A nanobody against an AsnC/Lrp transcription regulator

The binder covers a patch of the target formed by one face of a helix and the strands and loops beside it. The target is an AsnC/Lrp ligand-binding domain-containing transcription regulator from an unclassified Chloroflexota bacterium, possibly just one domain of that protein, and the binder is a 126-residue nanobody. Every structure here, and every gain, loss or tie, is a computed estimate rather than a measurement.

Target sequence: MGLRAYFLVTLGDHMEQHKSIDMVRQLEEMPEVDFVDPVIGRRDMVIMVVAPVTVQATANKIRAREGIKDLEVLRVVSMLEHHHPSKREPVRVLVPSSV

Starting nanobody: EVQLLESGGGLVQAGDSLRLSCAASGRILLVYSMGWFRQAPGKEREFVAAIDFLRDSTYYADSVKGRFTISRDNAKNTVYLQMNSLKPEDTAIYYCAASHTSDKDLINVQAAYLYWGQGTQVTVSS

Residues are numbered sequentially along each chain, not by an antibody scheme. At the start, the nanobody's CDR1 loop reaches from the target's Asp13 and Asp44 across Leu11 and Pro38 to the helix at Gln17, Ser20 and Ile21. CDR2 follows that helix to Val24, Arg25 and Glu28, and CDR3 touches target Ile40. Each trial makes one edit to the best design so far, called the parent.

Trial 1. Swap in S102N and the nanobody ends up a weaker binder in the prediction. Ser102, in CDR3, has no steady contact with the target, and with the larger asparagine no reliable bound pose emerges. There is no lost serine contact to explain the drop. The starting design remains the parent.

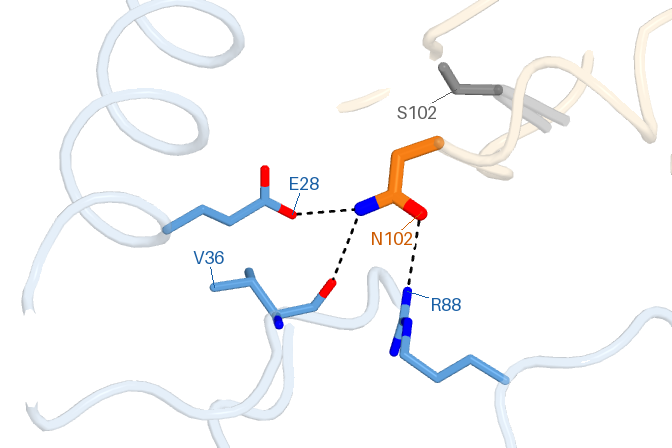
S102N near target Glu28, Val36 and Arg88, with the old side chain in gray, the new one in orange and target residues in blue. Only one of the repeated predictions is pictured each time, with dashes for its possible hydrogen bonds; the description keeps to bonds found in a majority of the models.

Trial 2. Swapped into the parent, the L30F change greatly impairs predicted binding. Leu30, in CDR1, rests against target Asp44, whereas the phenylalanine variant cannot be placed with confidence. Both side chains are hydrophobic, so the size or rigidity of the ring may be the trouble. Leucine stays.

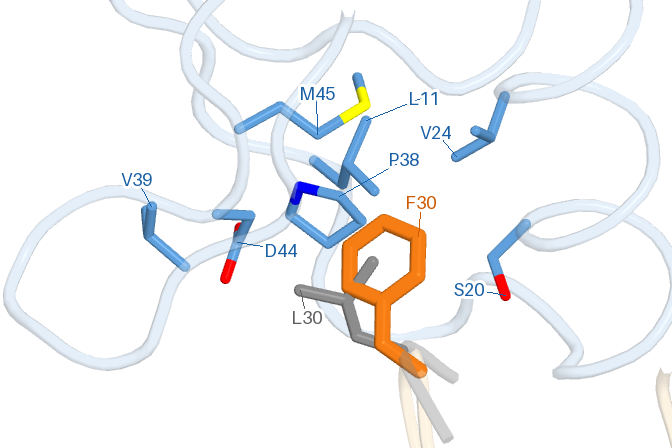
L30F among target Leu11, Ser20, Pro38, Asp44 and Met45.

Trial 3. What H100Y produces is essentially unaltered predicted binding. His100, in CDR3, lies against target Ile40, and tyrosine extends that contact to Pro38 and Val39. Binder Tyr32 also reaches target Val24, and binder Leu114 reaches Ile40. The broader packing brings no clear benefit, and the edit is not kept.

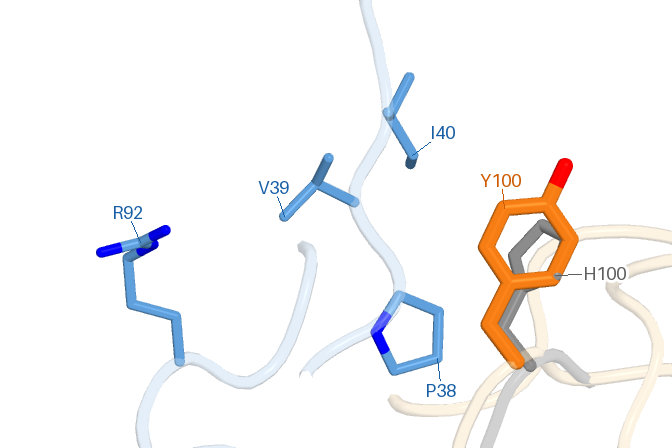
H100Y beside target Pro38, Val39 and Ile40.

Trial 4. H100E yields a binder that is expected to grip the target far less firmly than the parent does. The histidine's contact with Ile40 gives way to an uncertain pose. A carboxylate is probably ill suited to a spot that combines hydrophobic surface with the target's nearby Asp44. The edit is dropped.

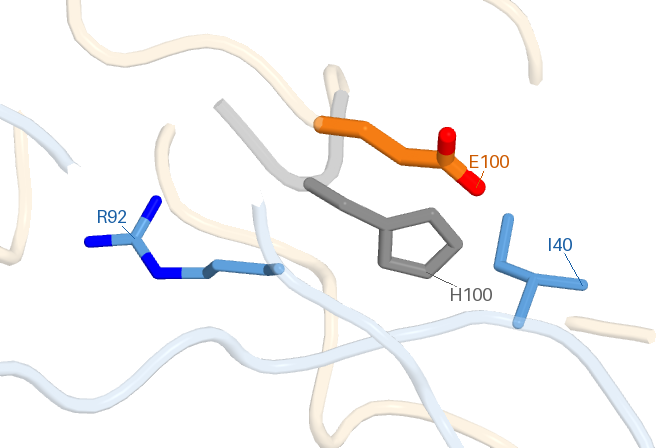
H100E with target Ile40 and Arg92.

Trial 5. In predicted binding, the R27D variant is impaired. Arg27, in CDR1, forms salt bridges with target Asp13 and Asp44, and the aspartate variant has no dependable pose. The likely cause is that a short, negative side chain now faces the acids that arginine paired with. Arg27 stays.

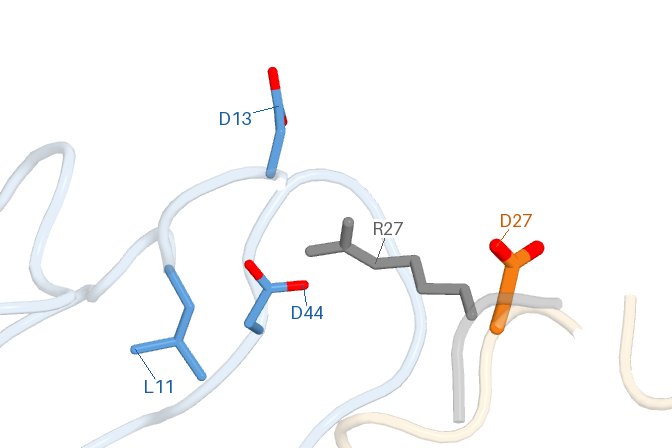
R27D with target Leu11, Asp13 and Asp44.

Trial 6. Predicted affinity after T101Y stands below that of the parent. Thr101, in CDR3, only grazes target Arg92, and with tyrosine the binder's placement becomes uncertain. The ring may be too bulky for this part of the loop, though so faint a contact explains little. The edit is set aside.

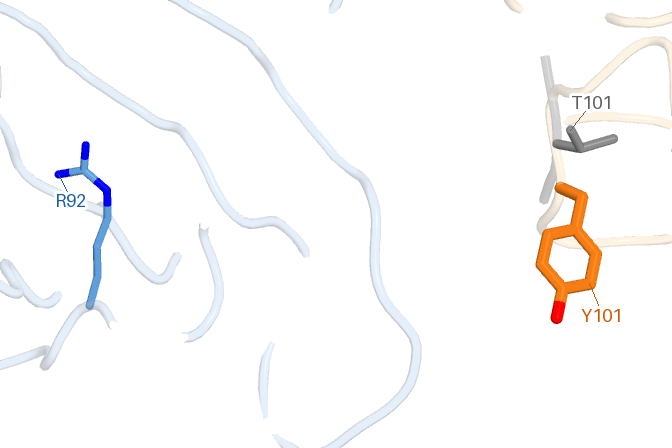
T101Y near target Arg92.

Trial 7. Swap in H100R and the model gives a stronger binder. Where histidine leaned on target Ile40, arginine donates a hydrogen bond to the backbone of Val39, while binder Leu114 takes up contact with Ile40. The Leu114 contact also appeared with tyrosine, to no advantage, so arginine's polar tip is the more likely source of the gain. Its positive charge should also suit the region around Asp44, in keeping with the result for glutamate. H100R becomes part of the parent.

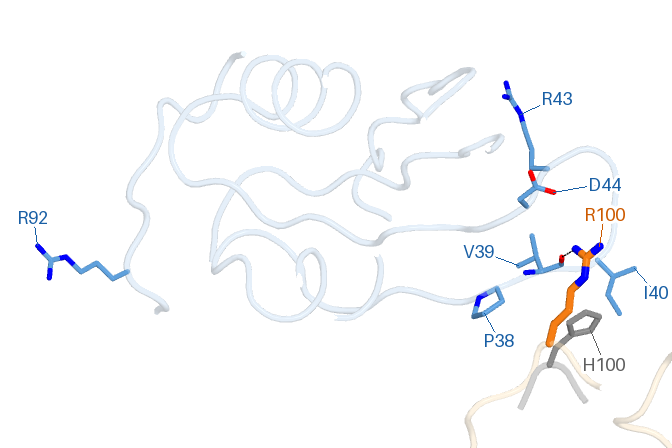
H100R with target Pro38, Val39, Ile40, Arg43 and Asp44.

Trial 8. Swapped into the parent, the D103G change does not appreciably alter predicted binding. Neither aspartate nor glycine at this CDR3 position makes a lasting contact with the target, which probably explains why the side chain and its charge can go unmissed. The parent keeps Asp103.

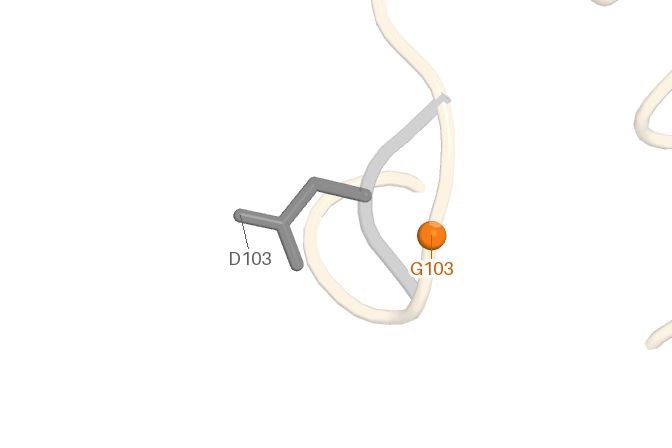
D103G, with no target residue close enough to be drawn.

Trial 9. What L54E produces is weaker predicted binding. Leu54, in CDR2, sits against Ile21 and Val24 of the target helix and has a backbone hydrogen bond to Arg25. Glutamate keeps only the Ile21 contact and forms no salt bridge with Arg25. CDR1 shifts as well: binder Ile28 loses its hydrogen bond to target Gln17, and Leu29 and Tyr32 lose theirs to Ser20, although Leu30 gains one there. A charged group seems a poor cover for this hydrophobic stretch of helix, and the edit is discarded.

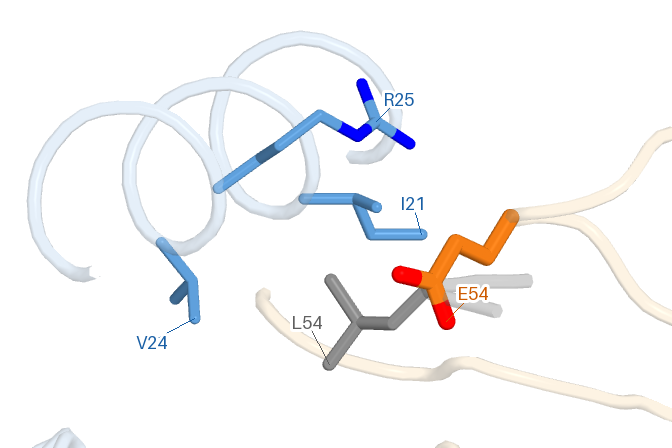
L54E against target Ile21, Val24 and Arg25.

Trial 10. Y32F yields a binder that is predicted to grip the target about as firmly as the parent does. Tyr32, in CDR1, hydrogen-bonds to target Ser20 and lies against Ser20, Ile21 and Pro38. Phenylalanine gives up Ser20, keeps Ile21 and Pro38 and adds Val24, while binder Leu30 reaches target Met45. The hydroxyl appears dispensable, or else the new packing makes up for it. The parent is unchanged.

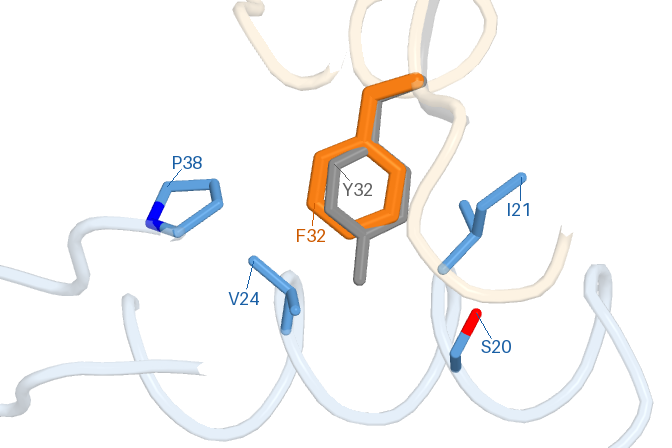
Y32F with target Ser20, Ile21, Val24 and Pro38, the old binder overlaid on the new pose.

Trial 11. In predicted binding, the Y32L variant is greatly improved. Of the tyrosine's partners, Ser20, Ile21 and Pro38, leucine retains only Pro38. The gains are at binder Leu30, which now nestles against target Ser20 and Pro38 and makes a backbone hydrogen bond to Ser20. Meanwhile the backbone bonds from binder Ile28 to Gln17 and from Leu29 to Ser20 disappear, as does the contact of Leu54 with Ile21.

Since removing only the hydroxyl changed little, a plausible reading is that removing the aromatic ring gives CDR1 room to seat Leu30 better. A residue can thus touch less of the target and still make a better design. Y32L is carried forward.

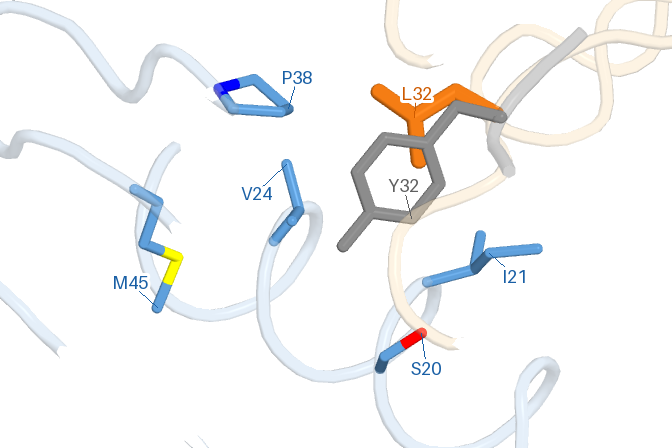
Y32L among target Ser20, Ile21, Val24, Pro38 and Met45.

Trial 12. Predicted affinity after L30K stands far below that of the parent. Leu30 is by now surrounded by target Leu11, Ser20, Pro38, Asp44 and Met45, and the lysine variant finds no convincing pose. Although Asp44 offers an opposite charge, burying lysine in this largely hydrophobic pocket probably costs more than the pairing could repay. Leu30 stays.

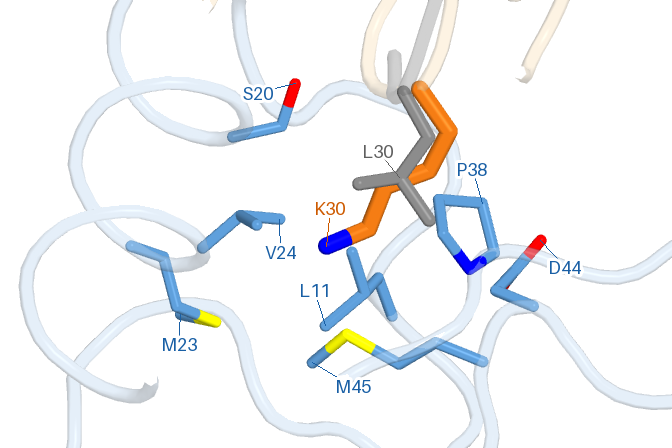
L30K with target Leu11, Ser20, Pro38, Asp44 and Met45, the variant overlaid on the parent's pose.

Trial 13. Swap in S102N, this time on the parent carrying H100R and Y32L, and the nanobody ends up a stronger binder in the prediction. Ser102 still has no steady partner, but asparagine hydrogen-bonds to target Glu28 and to the backbone of Val36, linking CDR3 to both the helix and a strand. The same edit hurt the starting design. The intervening changes may have brought the amide within reach of these partners, though the trials do not show whether one or both are needed. S102N joins the parent.

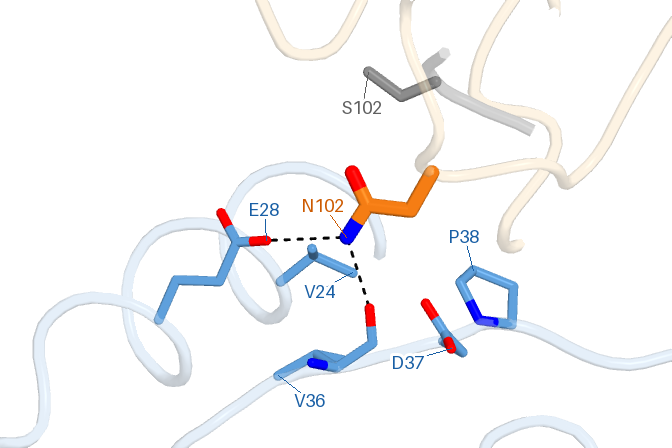
S102N with target Val24, Glu28, Val36, Asp37 and Pro38.

Trial 14. Swapped into the parent, the R100N change impairs predicted binding. In this parent Arg100 lies along target Pro38 and Ile40, bonds to the Val39 backbone and forms a salt bridge with Asp44. Asparagine merely brushes Pro38 and Ile40. CDR1 also slips toward its earlier arrangement, with Ile28 bonding to Gln17 again and Leu29 replacing Leu30 at Ser20. A short, neutral donor apparently lacks the reach and charge that this site favors, so Arg100 is retained.

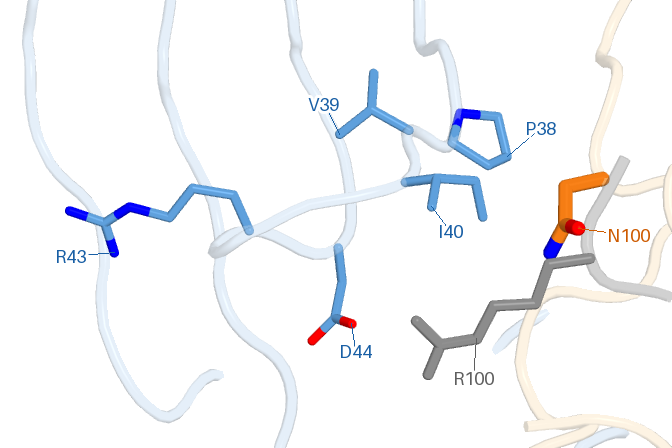
R100N with target Pro38, Val39, Ile40 and Asp44.

Trial 15. What L54F produces is weaker predicted binding. Phenylalanine preserves the leucine's packing on target Val24 and Arg25 and its backbone bond to Arg25, and adds Ile21. Binder Leu29 and Leu32 pick up contacts with Asp44 and Ile21, respectively, but the salt bridge from binder Asp56 to Arg25 is lost. The ring may disturb the way CDR2 sits on the helix. The edit is not kept.

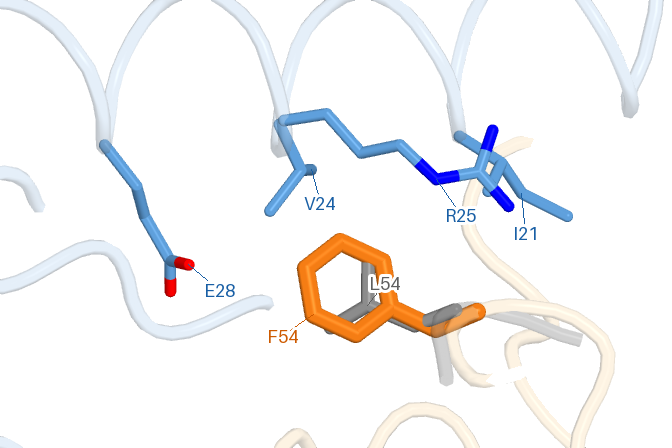
L54F against target Ile21, Val24, Arg25 and Glu28.

Trial 16. L30F, tried on the present parent, yields a binder that is expected to grip the target far less firmly. Leucine fills the pocket between Leu11, Ser20, Pro38, Asp44 and Met45, while phenylalanine again leaves the pose unresolved. The same result on different parents, together with that for lysine, suggests that the pocket selects for size as well as hydrophobicity. Leucine is kept.

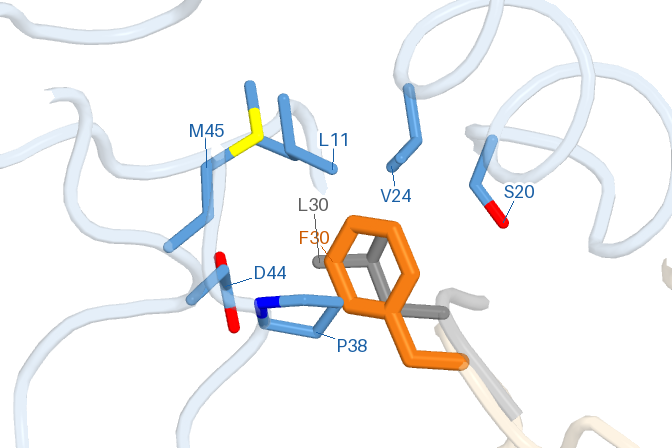
L30F among target Leu11, Ser20, Val24, Pro38, Asp44 and Met45.

Trial 17. In predicted binding, the L54I variant is impaired. Isoleucine holds all of the leucine's contacts with target Val24 and Arg25 and also touches Ile21, so the contacts do not account for the decline. With glutamate and phenylalanine also faring worse, the position may depend on leucine's particular shape. Leu54 stays.

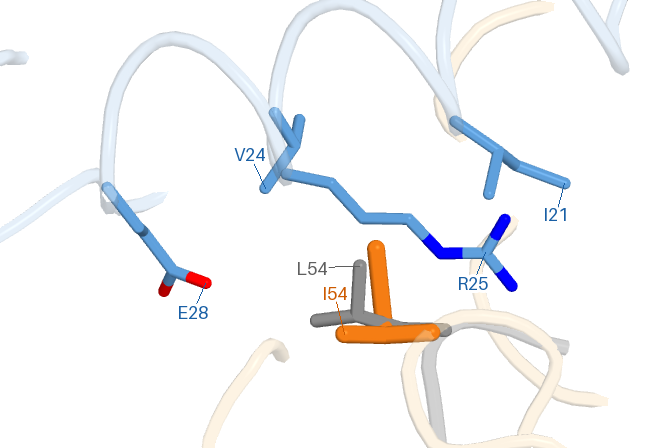
L54I against target Ile21, Val24, Arg25 and Glu28.

Trial 18. Predicted affinity after D56W stands roughly level with that of the parent. Asp56, in CDR2, forms a salt bridge with target Arg25, and tryptophan lies against that arginine instead. Aromatic rings often pair well with arginine, so one interaction may be standing in for the other. The parent keeps Asp56.

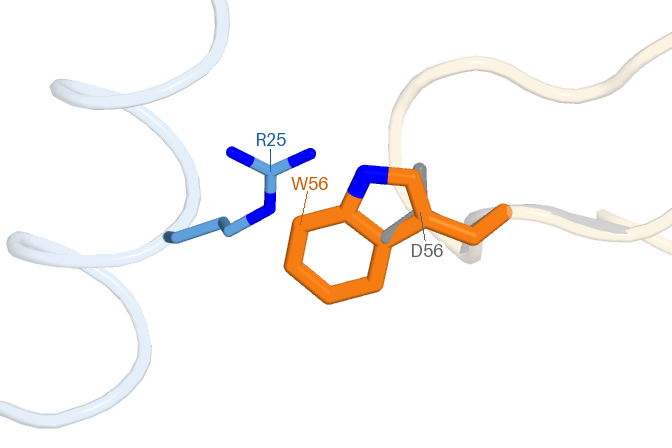
D56W beside target Arg25.

Trial 19. Swap in Y115A and the model gives a much weaker binder. Tyr115, at the end of CDR3, rests on target Ile40, and alanine makes no steady contact. Other interactions go too: binder Asn102 loses its bonds to Glu28 and Val36, and Asp56 loses its salt bridge to Arg25, while Leu29 gains a contact with Asp44. Such scattered losses suggest that the tyrosine supports CDR3 and the binder's orientation as well as covering Ile40. The edit is dropped.

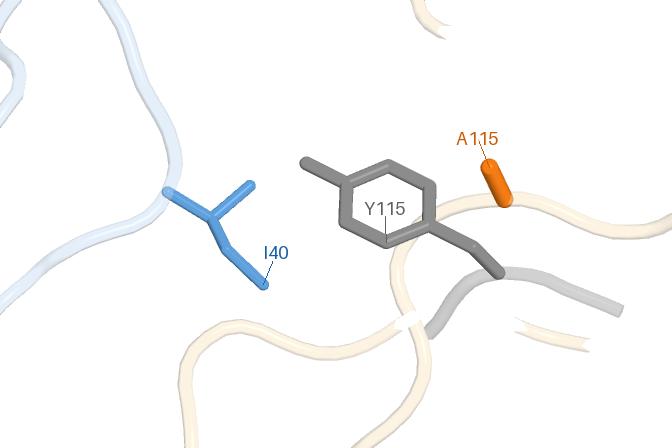
Y115A beside target Ile40.

The best design overall is the one from trial 13, carrying Y32L, H100R and S102N. It has a confidently modelled interface and is predicted to bind far better than the starting nanobody.

Final nanobody: EVQLLESGGGLVQAGDSLRLSCAASGRILLVLSMGWFRQAPGKEREFVAAIDFLRDSTYYADSVKGRFTISRDNAKNTVYLQMNSLKPEDTAIYYCAASRTNDKDLINVQAAYLYWGQGTQVTVSS

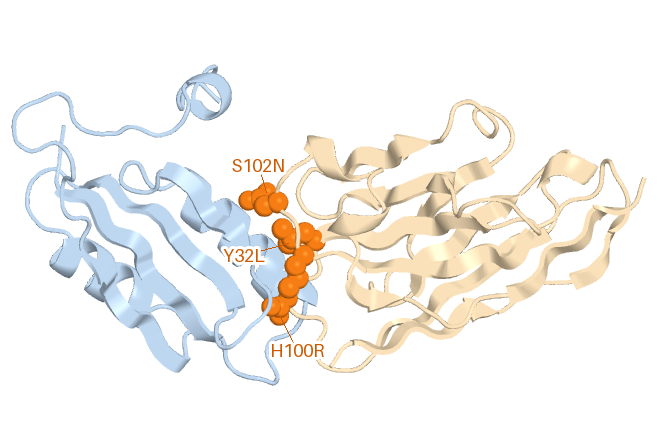
The whole final complex, with the target in pale blue, the binder in pale orange and the side chains that differ from the start as orange spheres.

For this target, the predictions favor a snug aliphatic center in CDR1. That means leucine at binder position 30, in the pocket lined by target Leu11, Pro38 and Met45, and leucine rather than an aromatic ring at position 32. Around that center they favor long, positive side chains: Arg27 facing target Asp13 and Asp44, and Arg100 reaching Asp44 and the Val39 backbone. Along the helix they favor leucine at position 54, over target Val24 and Arg25. In CDR3, the large ring of Tyr115 suits target Ile40, and Asn102 helps by bonding to Glu28 and the Val36 backbone, a benefit seen only with Leu32 and Arg100 in place.

The predictions count against acids at binder positions 27, 54 and 100, a short amide at 100, lysine or phenylalanine at 30, tyrosine at 101 and alanine at 115. At 54, even other hydrophobic side chains fall short. Positions 56 and 103 tolerate the substitutions tried. Extra contacts alone are a poor guide here, and the favored side chains are those that match the local shape and charge while leaving their neighbors room to settle.